Researcher: A tryptophan, the only one in the site, lies among the aromatic and aliphatic side chains of our target, a heme NO-binding domain-containing protein from Paracoccaceae.

The target sequence is: MYGMIHQALRDMAIQHMGDAGWAALLQDAGLKQPLFIGMDYYSDETTMTLICLIAERLNMPLDTALHEFGGVWIDFAGASEYGRILQMAGDDFVTFLESLDRMHASIRSNMPKAEMPSFELIAADTEQMQLRYRSTRNGLAPFVQGILQAVAIRFKESVIISFHLEDGGALFIIKRTLPHE

The starting minibinder is: MSKEELIEEFRKFLAEMRKNEKELRELLEELEEAEDEGDEEEEEELLDRAMEKFFRFFYRFEYFMDLLMSAQ

Computed backbone of the complex, before any changes:
């Protein structure tokens, strides 16, 4: 489990800072490159240190970093038992969005005081979907955007995702691009 | 929040994720058995419970990202 987290973080870091940047980050963390070969387990402290150093070293706008971290977590989830649920949630991306809508009511009634985000599928047709996101936490719309993009990729859907900020969340506009090549 | 406090919250998050994933694995095994037996009512109940654990993963994910944004 932890090895998959480090592998996802490494892949994201290499994509944005290159192999040399990743090697420098490991050196600053006091880690050797061989530690990630056969990555079955790392301490929680090591994992958190890498997350903090990656966030400091990306040197990119916060919104972009949040978007990338959203993708990392979906890649990690897909390699675990959670990935089976993504497959069972439906045959395509829009069915997954419908599942998000249905489940927020059930979870809210079971945990009414929890600071839980909610999702509401406002509209869906062959060209686009509109998904309303609410949370008591601020600034996480780009992170949710990254999650939605990564999920769409797992369903092999080509989409462009934008959003408009609203009080307590965002309205996502998810446009299908050219279907099928 | 200090780095030590953030690490402790990360440990809690990972421990909860591991427990949730173990319970999910058990539910999915029960779901497979219910499918083999053709018990559609049990299949629906087990799927609902599995989906709930999946969405708890999203809620914990958002919480941790909020903590990470608070770190310097």
């Amino acid at each position: 489990m932890y090895g998959m987290i480090h592998q996802a973080l490494r892949d994201m870091a290499i994509q944005h800072m290159g192999d040399a940047g990743w090697a420098a980050l490991l050196q600053d963390a006091g880690l050797k490159q061989p530690l990630f070969i056969g990555m079955d387990y790392y301490s929680d402290e090591t994992t958190m240190t890498l997350i903090c150093l990656i966030a400091e070293r990306l040197n990119m706008p916060l919104d972009t970093a949040l978007h990338e971290f959203g993708g990392v977590w979906i890649d990690f989830a897909g390699a675990s038992e959670y990935g089976r649920i993504l497959q069972m949630a439906g045959d395509d991306f829009v069915t997954f969005l419908e599942s998000l809508d249905r489940m927020h009511a059930s979870i809210r009634s079971n945990m009414p005081k929890a600071e839980m985000p909610s999702f509401e599928l406002i509209a869906a047709d062959t060209e686009q979907m509109q998904l309303r996101y609410r949370s008591t936490r601020n600034g996480l719309a780009p992170f949710v955007q990254g999650i939605l993009q990564a999920v769409a990729i797992r369903f092999k859907e080509s989409v462009i995702i934008s959003f408009h900020l609203e009080d307590g969340g965002a309205l996502f506009i998810i446009k299908r691009t050219l279907p099928h090549e | 929040m200090s780095k030590e406090e953030l690490i402790e919250e990360f440990r809690k998050f990972l421990a909860e994720m591991r427990k949730n994933e173990k319970e999910l694995r058990e539910l999915l095994e029960e779901l497979e058995e219910a499918e083999d037996e053709g018990d559609e009512e049990e299949e629906e109940e087990l799927l609902d419970r599995a989906m709930e654990k999946f969405f708890r993963f999203f809620y914990r994910f958002e919480y941790f990202m909020d903590l990470l944004m608070s770190a310097q």

Modeller: That is the target's Trp73, and the binder lays two helices across the surrounding site. All the structures and outcomes here are model predictions, with no experimental testing behind them.

Researcher: In the first trial, does Lys3Ala+Met69Glu make the binder less sticky toward the target?

Modeller: Yes, it is predicted to be less sticky, and has no reliable pose. Lys3 has no lasting contact, but Met69 rests against the target's Leu62, Leu66, Gly139 and Leu140. Putting a charge among those leucines is the likelier cost. We keep the starting design.

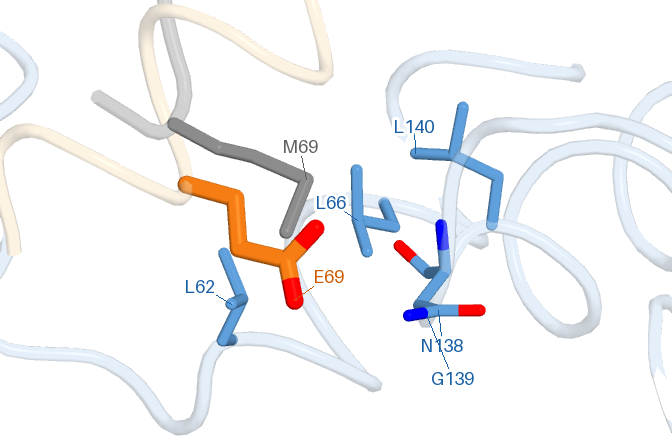
Met69Glu near the target's Leu62, Leu66 and Leu140, with the old side chain gray, the new one orange and target residues blue. Each close-up shows one of several predicted models, with close polar atoms joined by dashes; the text counts only contacts that most of the models share.

Researcher: Is the Phe58Tyr+Leu68Gly variant going to bind worse?

Modeller: Yes, worse in the prediction, with its placement uncertain, so we drop it. Phe58 touches the target's Ile147, and Leu68 its Ile51. Tyrosine may bring a hydroxyl into greasy surroundings, while glycine removes a side chain and tends to destabilize helices. Either could be responsible.

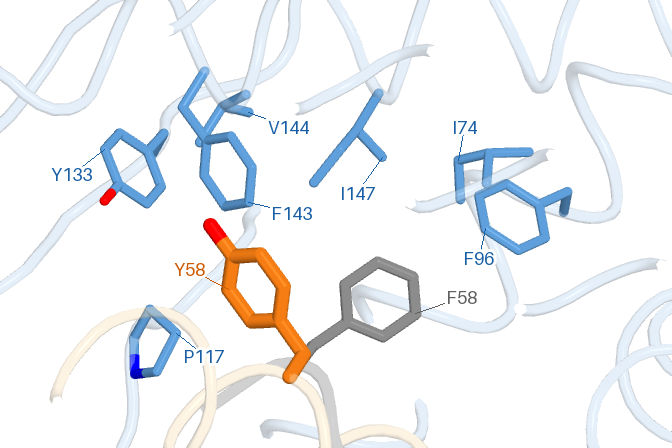
Phe58Tyr with the target's Phe96, Phe143 and Ile147.

Researcher: Say what Glu62Val+Leu68Val does to the interaction.

Modeller: Nothing notable; the modelled interaction holds. Glu62 hydrogen-bonds to the target's Tyr133 and Ser135 and forms a salt bridge with its Arg137. Valine gives those up but still touches the target's Pro117 and Tyr133, while Val68 loses hold of its Ile51. That polar network seems dispensable, perhaps because burying a carboxylate costs about what its bonds repay. With no gain, the starting design stays.

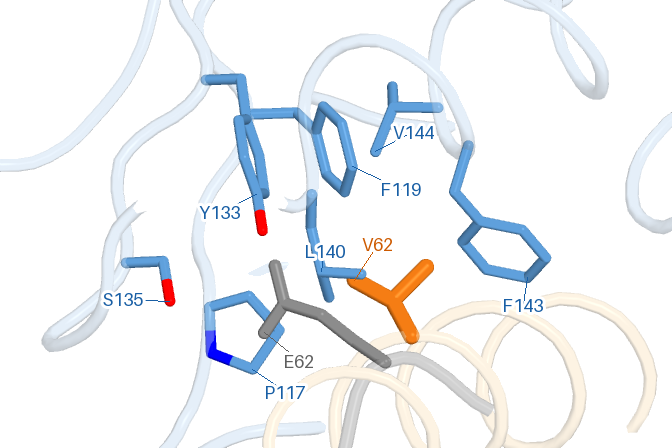
Glu62Val beside the target's Pro117, Tyr133 and Ser135.

Researcher: Is binding diminished in the Phe10Tyr+Glu21Tyr variant?

Modeller: No, predicted binding is about the same. Tyr10 keeps the phenylalanine's contacts with the target's Thr47, Met48 and Ile51, and trades its Asp44 for a hydrogen bond to its His6. Tyr21 reaches the target's Met1 but loses the glutamate's hydrogen bond to the backbone of target Glu81. Gains and losses may cancel, and neither mutation is kept.

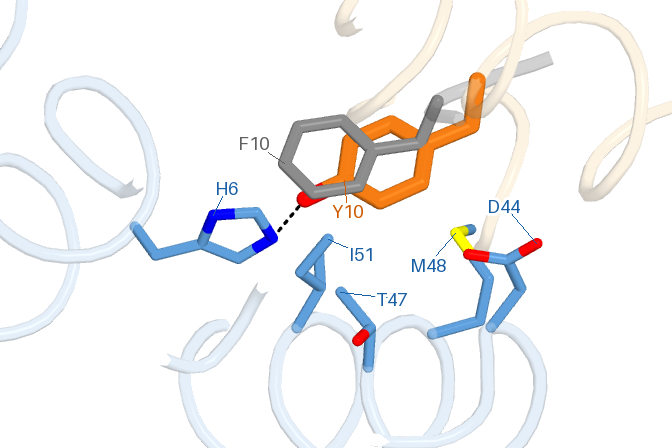
Phe10Tyr with the target's His6, Thr47, Met48 and Ile51.

Researcher: Rate Glu21Asp+Leu24Phe: helps, hurts, or neutral?

Modeller: It hurts, by the prediction, and no dependable pose emerges. Both original residues lie against the target's Glu81 and Tyr82, and Leu24 also meets its Ile85. Aspartate may be too short for the backbone hydrogen bond, or phenylalanine too bulky for the space. We set both aside.

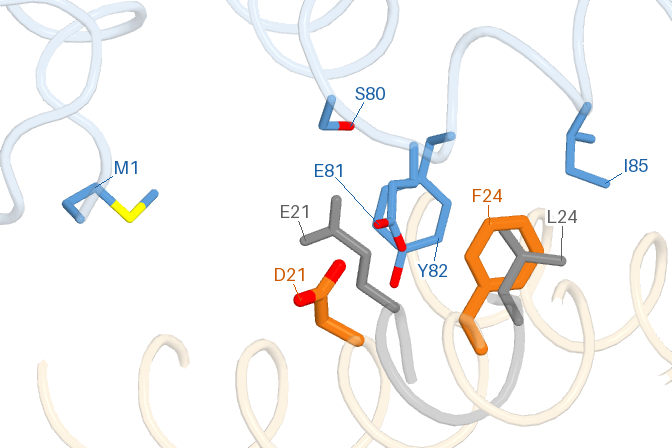
Leu24Phe and Glu21Asp near the target's Glu81, Tyr82 and Ile85.

Researcher: Is Arg56Phe+Tyr59Asp harmful or helpful?

Modeller: Helpful, the prediction suggests, and this becomes the best design so far. Asp59 keeps the tyrosine's contacts with the target's Met116 and Pro117 and adds a salt bridge to its Arg137. Arg56 leaned on the target's Met111, whereas Phe56 only grazes its Met116. The new charge pair is a plausible explanation, though removing a positive charge at 56 could contribute.

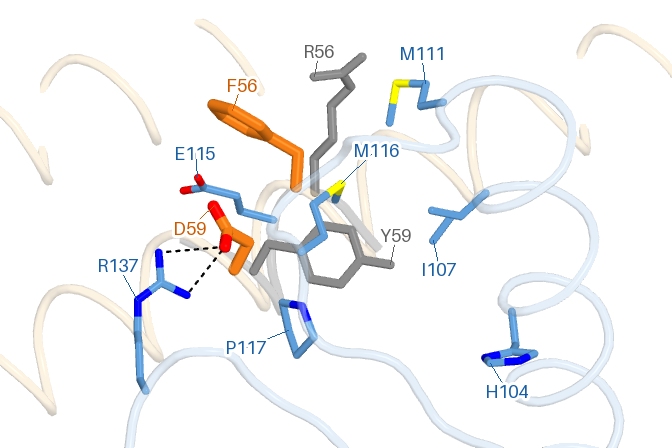
Tyr59Asp and Arg56Phe with the target's Met111, Met116, Pro117 and Arg137.

Researcher: With Phe10Leu+Glu21Lys on top of that, does the binder become less sticky?

Modeller: Yes, less sticky as modelled, with no trustworthy pose, so neither is carried forward. Leucine offers less surface than Phe10 to the target's Thr47, Met48 and Ile51. Lysine reverses the charge at 21 and may disturb the hydrogen bonds to the target's Glu81 and Tyr82. Simply placing a positive residue near that glutamate does not rescue the pair.

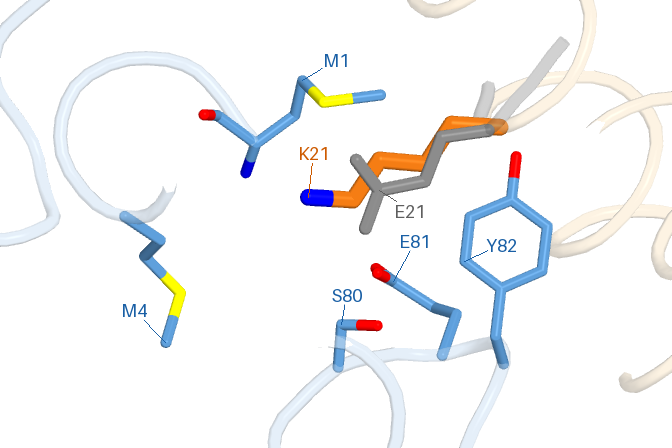
Glu21Lys near the target's Met1, Glu81 and Tyr82.

Researcher: Is Met17His+Glu62Lys going to bind worse?

Modeller: Yes, it is expected to bind worse, and its position on the target is uncertain. Met17 makes a backbone hydrogen bond with the target's Tyr82, which histidine might unsettle. Lysine at 62 would replace the salt bridge to the target's Arg137 with a like charge. Since valine was tolerated there, repulsion or a buried positive charge seems likelier than the missing bridge alone. We discard the pair.

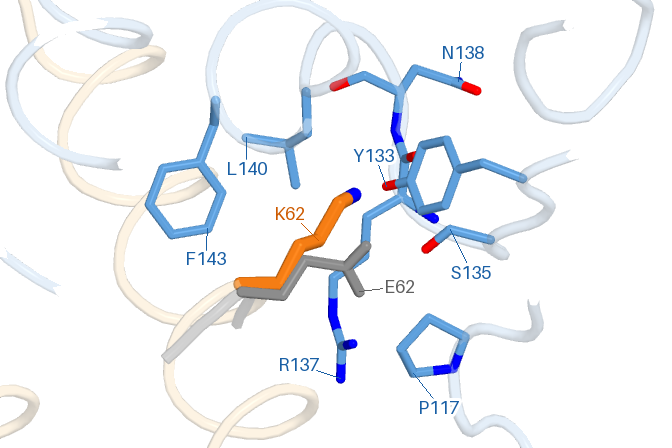
Glu62Lys, laid onto the earlier design's pose, with the target's Tyr133, Ser135 and Arg137.

Researcher: What does Arg25His+Met51Gln do to the interaction?

Modeller: Little; it is predicted to hold. His25 replaces a salt bridge to the target's Glu81 with a hydrogen bond. Gln51 gives up the methionine's contacts with the target's Ile85 and Ser99, stays against its Met103 and hydrogen-bonds to its Arg102. These look like even trades, and the best design so far is unchanged.

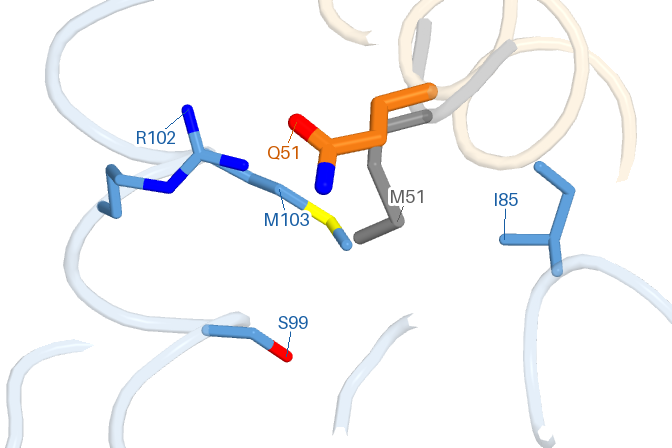
Met51Gln among the target's Ile85, Ser99, Arg102 and Met103.

Researcher: Is binding diminished with Arg18Thr+Tyr63Lys?

Modeller: No, computed binding is enhanced, and both mutations are carried forward. Arg18 by now only brushes the target's Met1, Tyr2 and Asp44, and Thr18 just skims its Met1. Lys63 lies against the target's Arg137, as the tyrosine did. The contacts do not explain this gain.

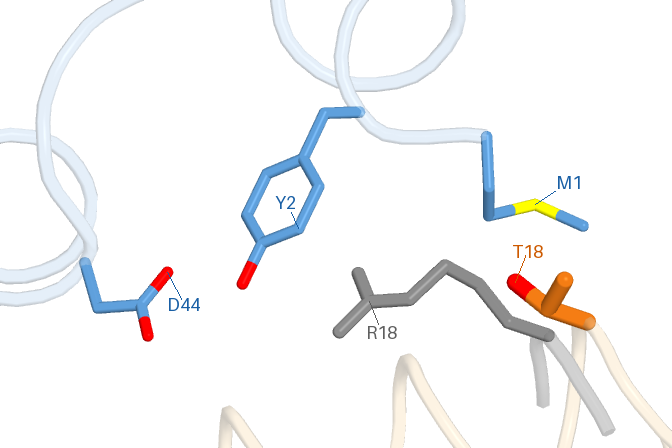
Arg18Thr near the target's Met1, Tyr2 and Asp44.

Researcher: How do you rate Phe61Thr+Glu62Met?

Modeller: It helps in the prediction, giving a new best design so far. Thr61 retains the phenylalanine's contacts with the target's Trp73 and Phe143 and adds a hydrogen bond to that tryptophan. Met62 abandons the glutamate's polar bonds and nestles against the target's Tyr133, Leu140, Phe143 and Val144. A long, flexible, nonpolar chain plausibly fills this space better than short valine or a charged residue, although Thr61 may share the credit.

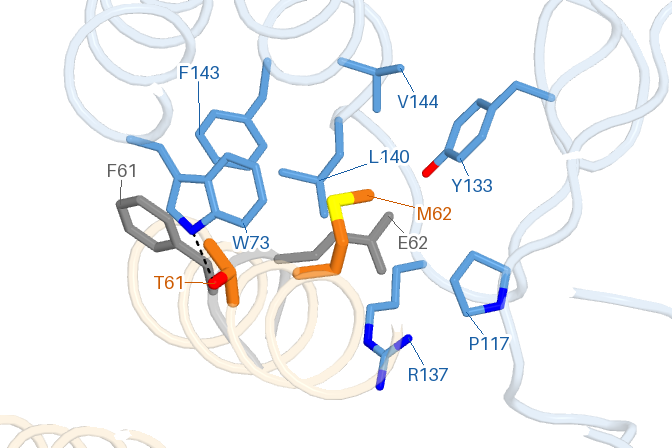
Glu62Met and Phe61Thr with the target's Trp73, Tyr133, Leu140, Phe143 and Val144.

Researcher: Would Met17Gln+Leu28Phe be harmful or helpful?

Modeller: Harmful, according to the model, so we leave it out. Gln17 still hydrogen-bonds to the target's Tyr82, and Phe28 meets its Arg84 and Met88 just as leucine did. The binder's Glu21 loses a backbone hydrogen bond to that tyrosine, but the contacts otherwise explain little. Both polar replacements for Met17 have come in losing pairs, which hints at a preference without establishing it.

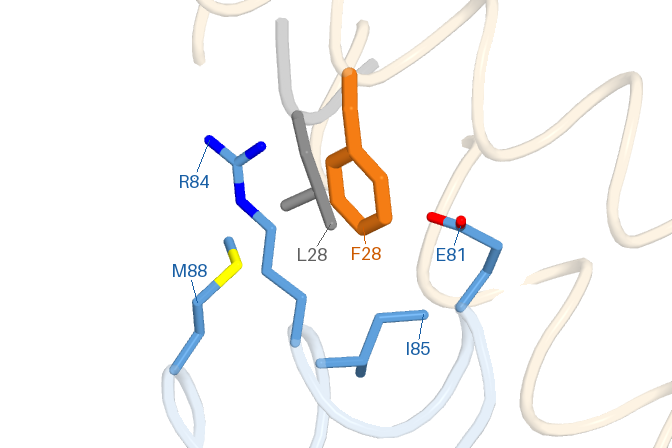
Leu28Phe beside the target's Arg84 and Met88.

Researcher: Does Phe10Trp+Phe58Leu leave the binder less sticky?

Modeller: No, it is predicted to be stickier, and we keep both. Trp10 covers the target's Thr47, Met48 and Ile51 and extends to its Ile5 and Asp44. Leu58 stays against the target's Trp73 and Phe119 but lets go of its Pro117 and Ile147. A broad ring at 10 would fit the tolerated tyrosine and the poorer leucine variant, though the smaller residue at 58 might also relieve crowding.

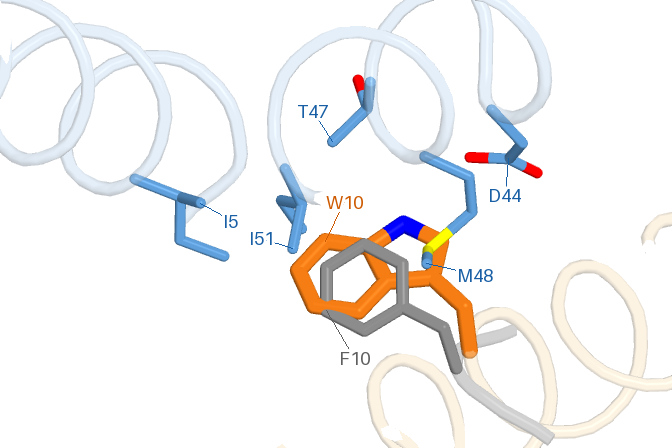
Phe10Trp against the target's Ile5, Asp44, Thr47, Met48 and Ile51.

Researcher: Is the Lys3Arg+Glu21Tyr variant going to bind worse?

Modeller: No, better in the prediction, making it the best design so far. Arg3 keeps the hydrogen bond that Lys3 now makes to the target's Thr49 and also packs against that residue. Tyr21 adds contact with the target's Met1 and Ser80, and this time preserves the bond to the backbone of its Glu81. The same tyrosine was part of a neutral pair earlier, so any benefit may depend on the surrounding design, or the gain may come from Arg3.

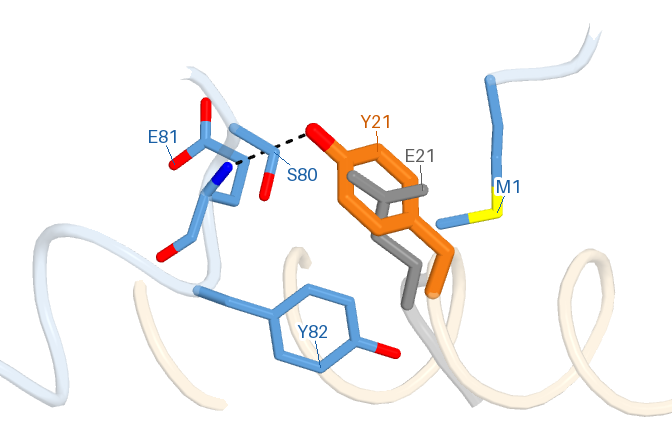
Glu21Tyr with the target's Met1, Ser80, Glu81 and Tyr82.

Researcher: Say what Phe54Val+Phe57Leu does to the interaction.

Modeller: It greatly loosens the predicted interaction, leaving no credible pose. Phe54 sits among the target's Trp73, Tyr82, Ile85, Leu86 and Phe96, and Phe57 against its Trp73, Phe76 and Tyr82. Shrinking both probably hollows out an aromatic core, though their separate shares are unknown. Both phenylalanines stay.

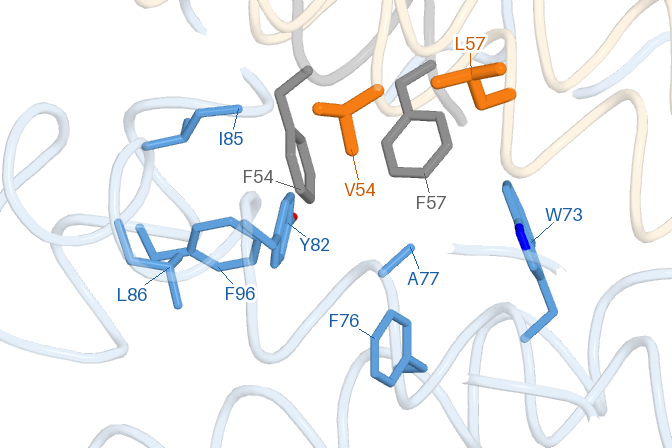
Phe54Val and Phe57Leu among the target's Trp73, Phe76, Tyr82, Ile85, Leu86 and Phe96.

Researcher: Which design comes out best overall?

Modeller: The one carrying Lys3Arg+Phe10Trp+Arg18Thr+Glu21Tyr+Arg56Phe+Phe58Leu+Tyr59Asp+Phe61Thr+Glu62Met+Tyr63Lys. It is predicted to bind far better than the starting design, with a confidently modelled interface.

Its sequence is: MSREELIEEWRKFLAEMTKNYKELRELLEELEEAEDEGDEEEEEELLDRAMEKFFFFLDRTMKFMDLLMSAQ

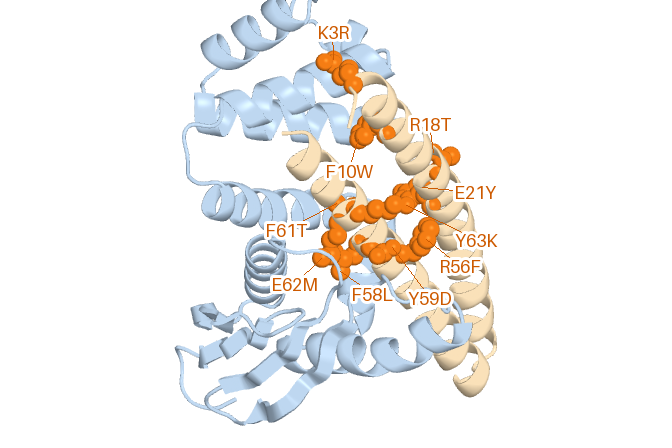
The whole final complex, with the target pale blue, the binder pale orange and side chains that differ from the start as orange spheres.

Researcher: What does this target want from a binder?

Modeller: The predictions favor a largely nonpolar core, with binder Phe54 and Phe57 against the target's Trp73 and Tyr82, leucine at 58, and methionines at 62 and 69 near the target's Leu140. They also favor a large aromatic at binder position 10, over the target's Met48 and Ile51.

Polar groups are favored where they have a partner: binder Asp59 with the target's Arg137, Thr61 with its Trp73, Arg3 with its Thr49, and Tyr21 with the backbone of its Glu81. Binder positions 25 and 51 appear more forgiving.

Every mutation came paired, so individual preferences remain inferences. The predictions argue most strongly against shrinking both binder rings at 54 and 57. They also discourage a negative charge at 69, a positive one at 62, tyrosine at 58, glycine at 68, leucine at 10, and aspartate or lysine at 21.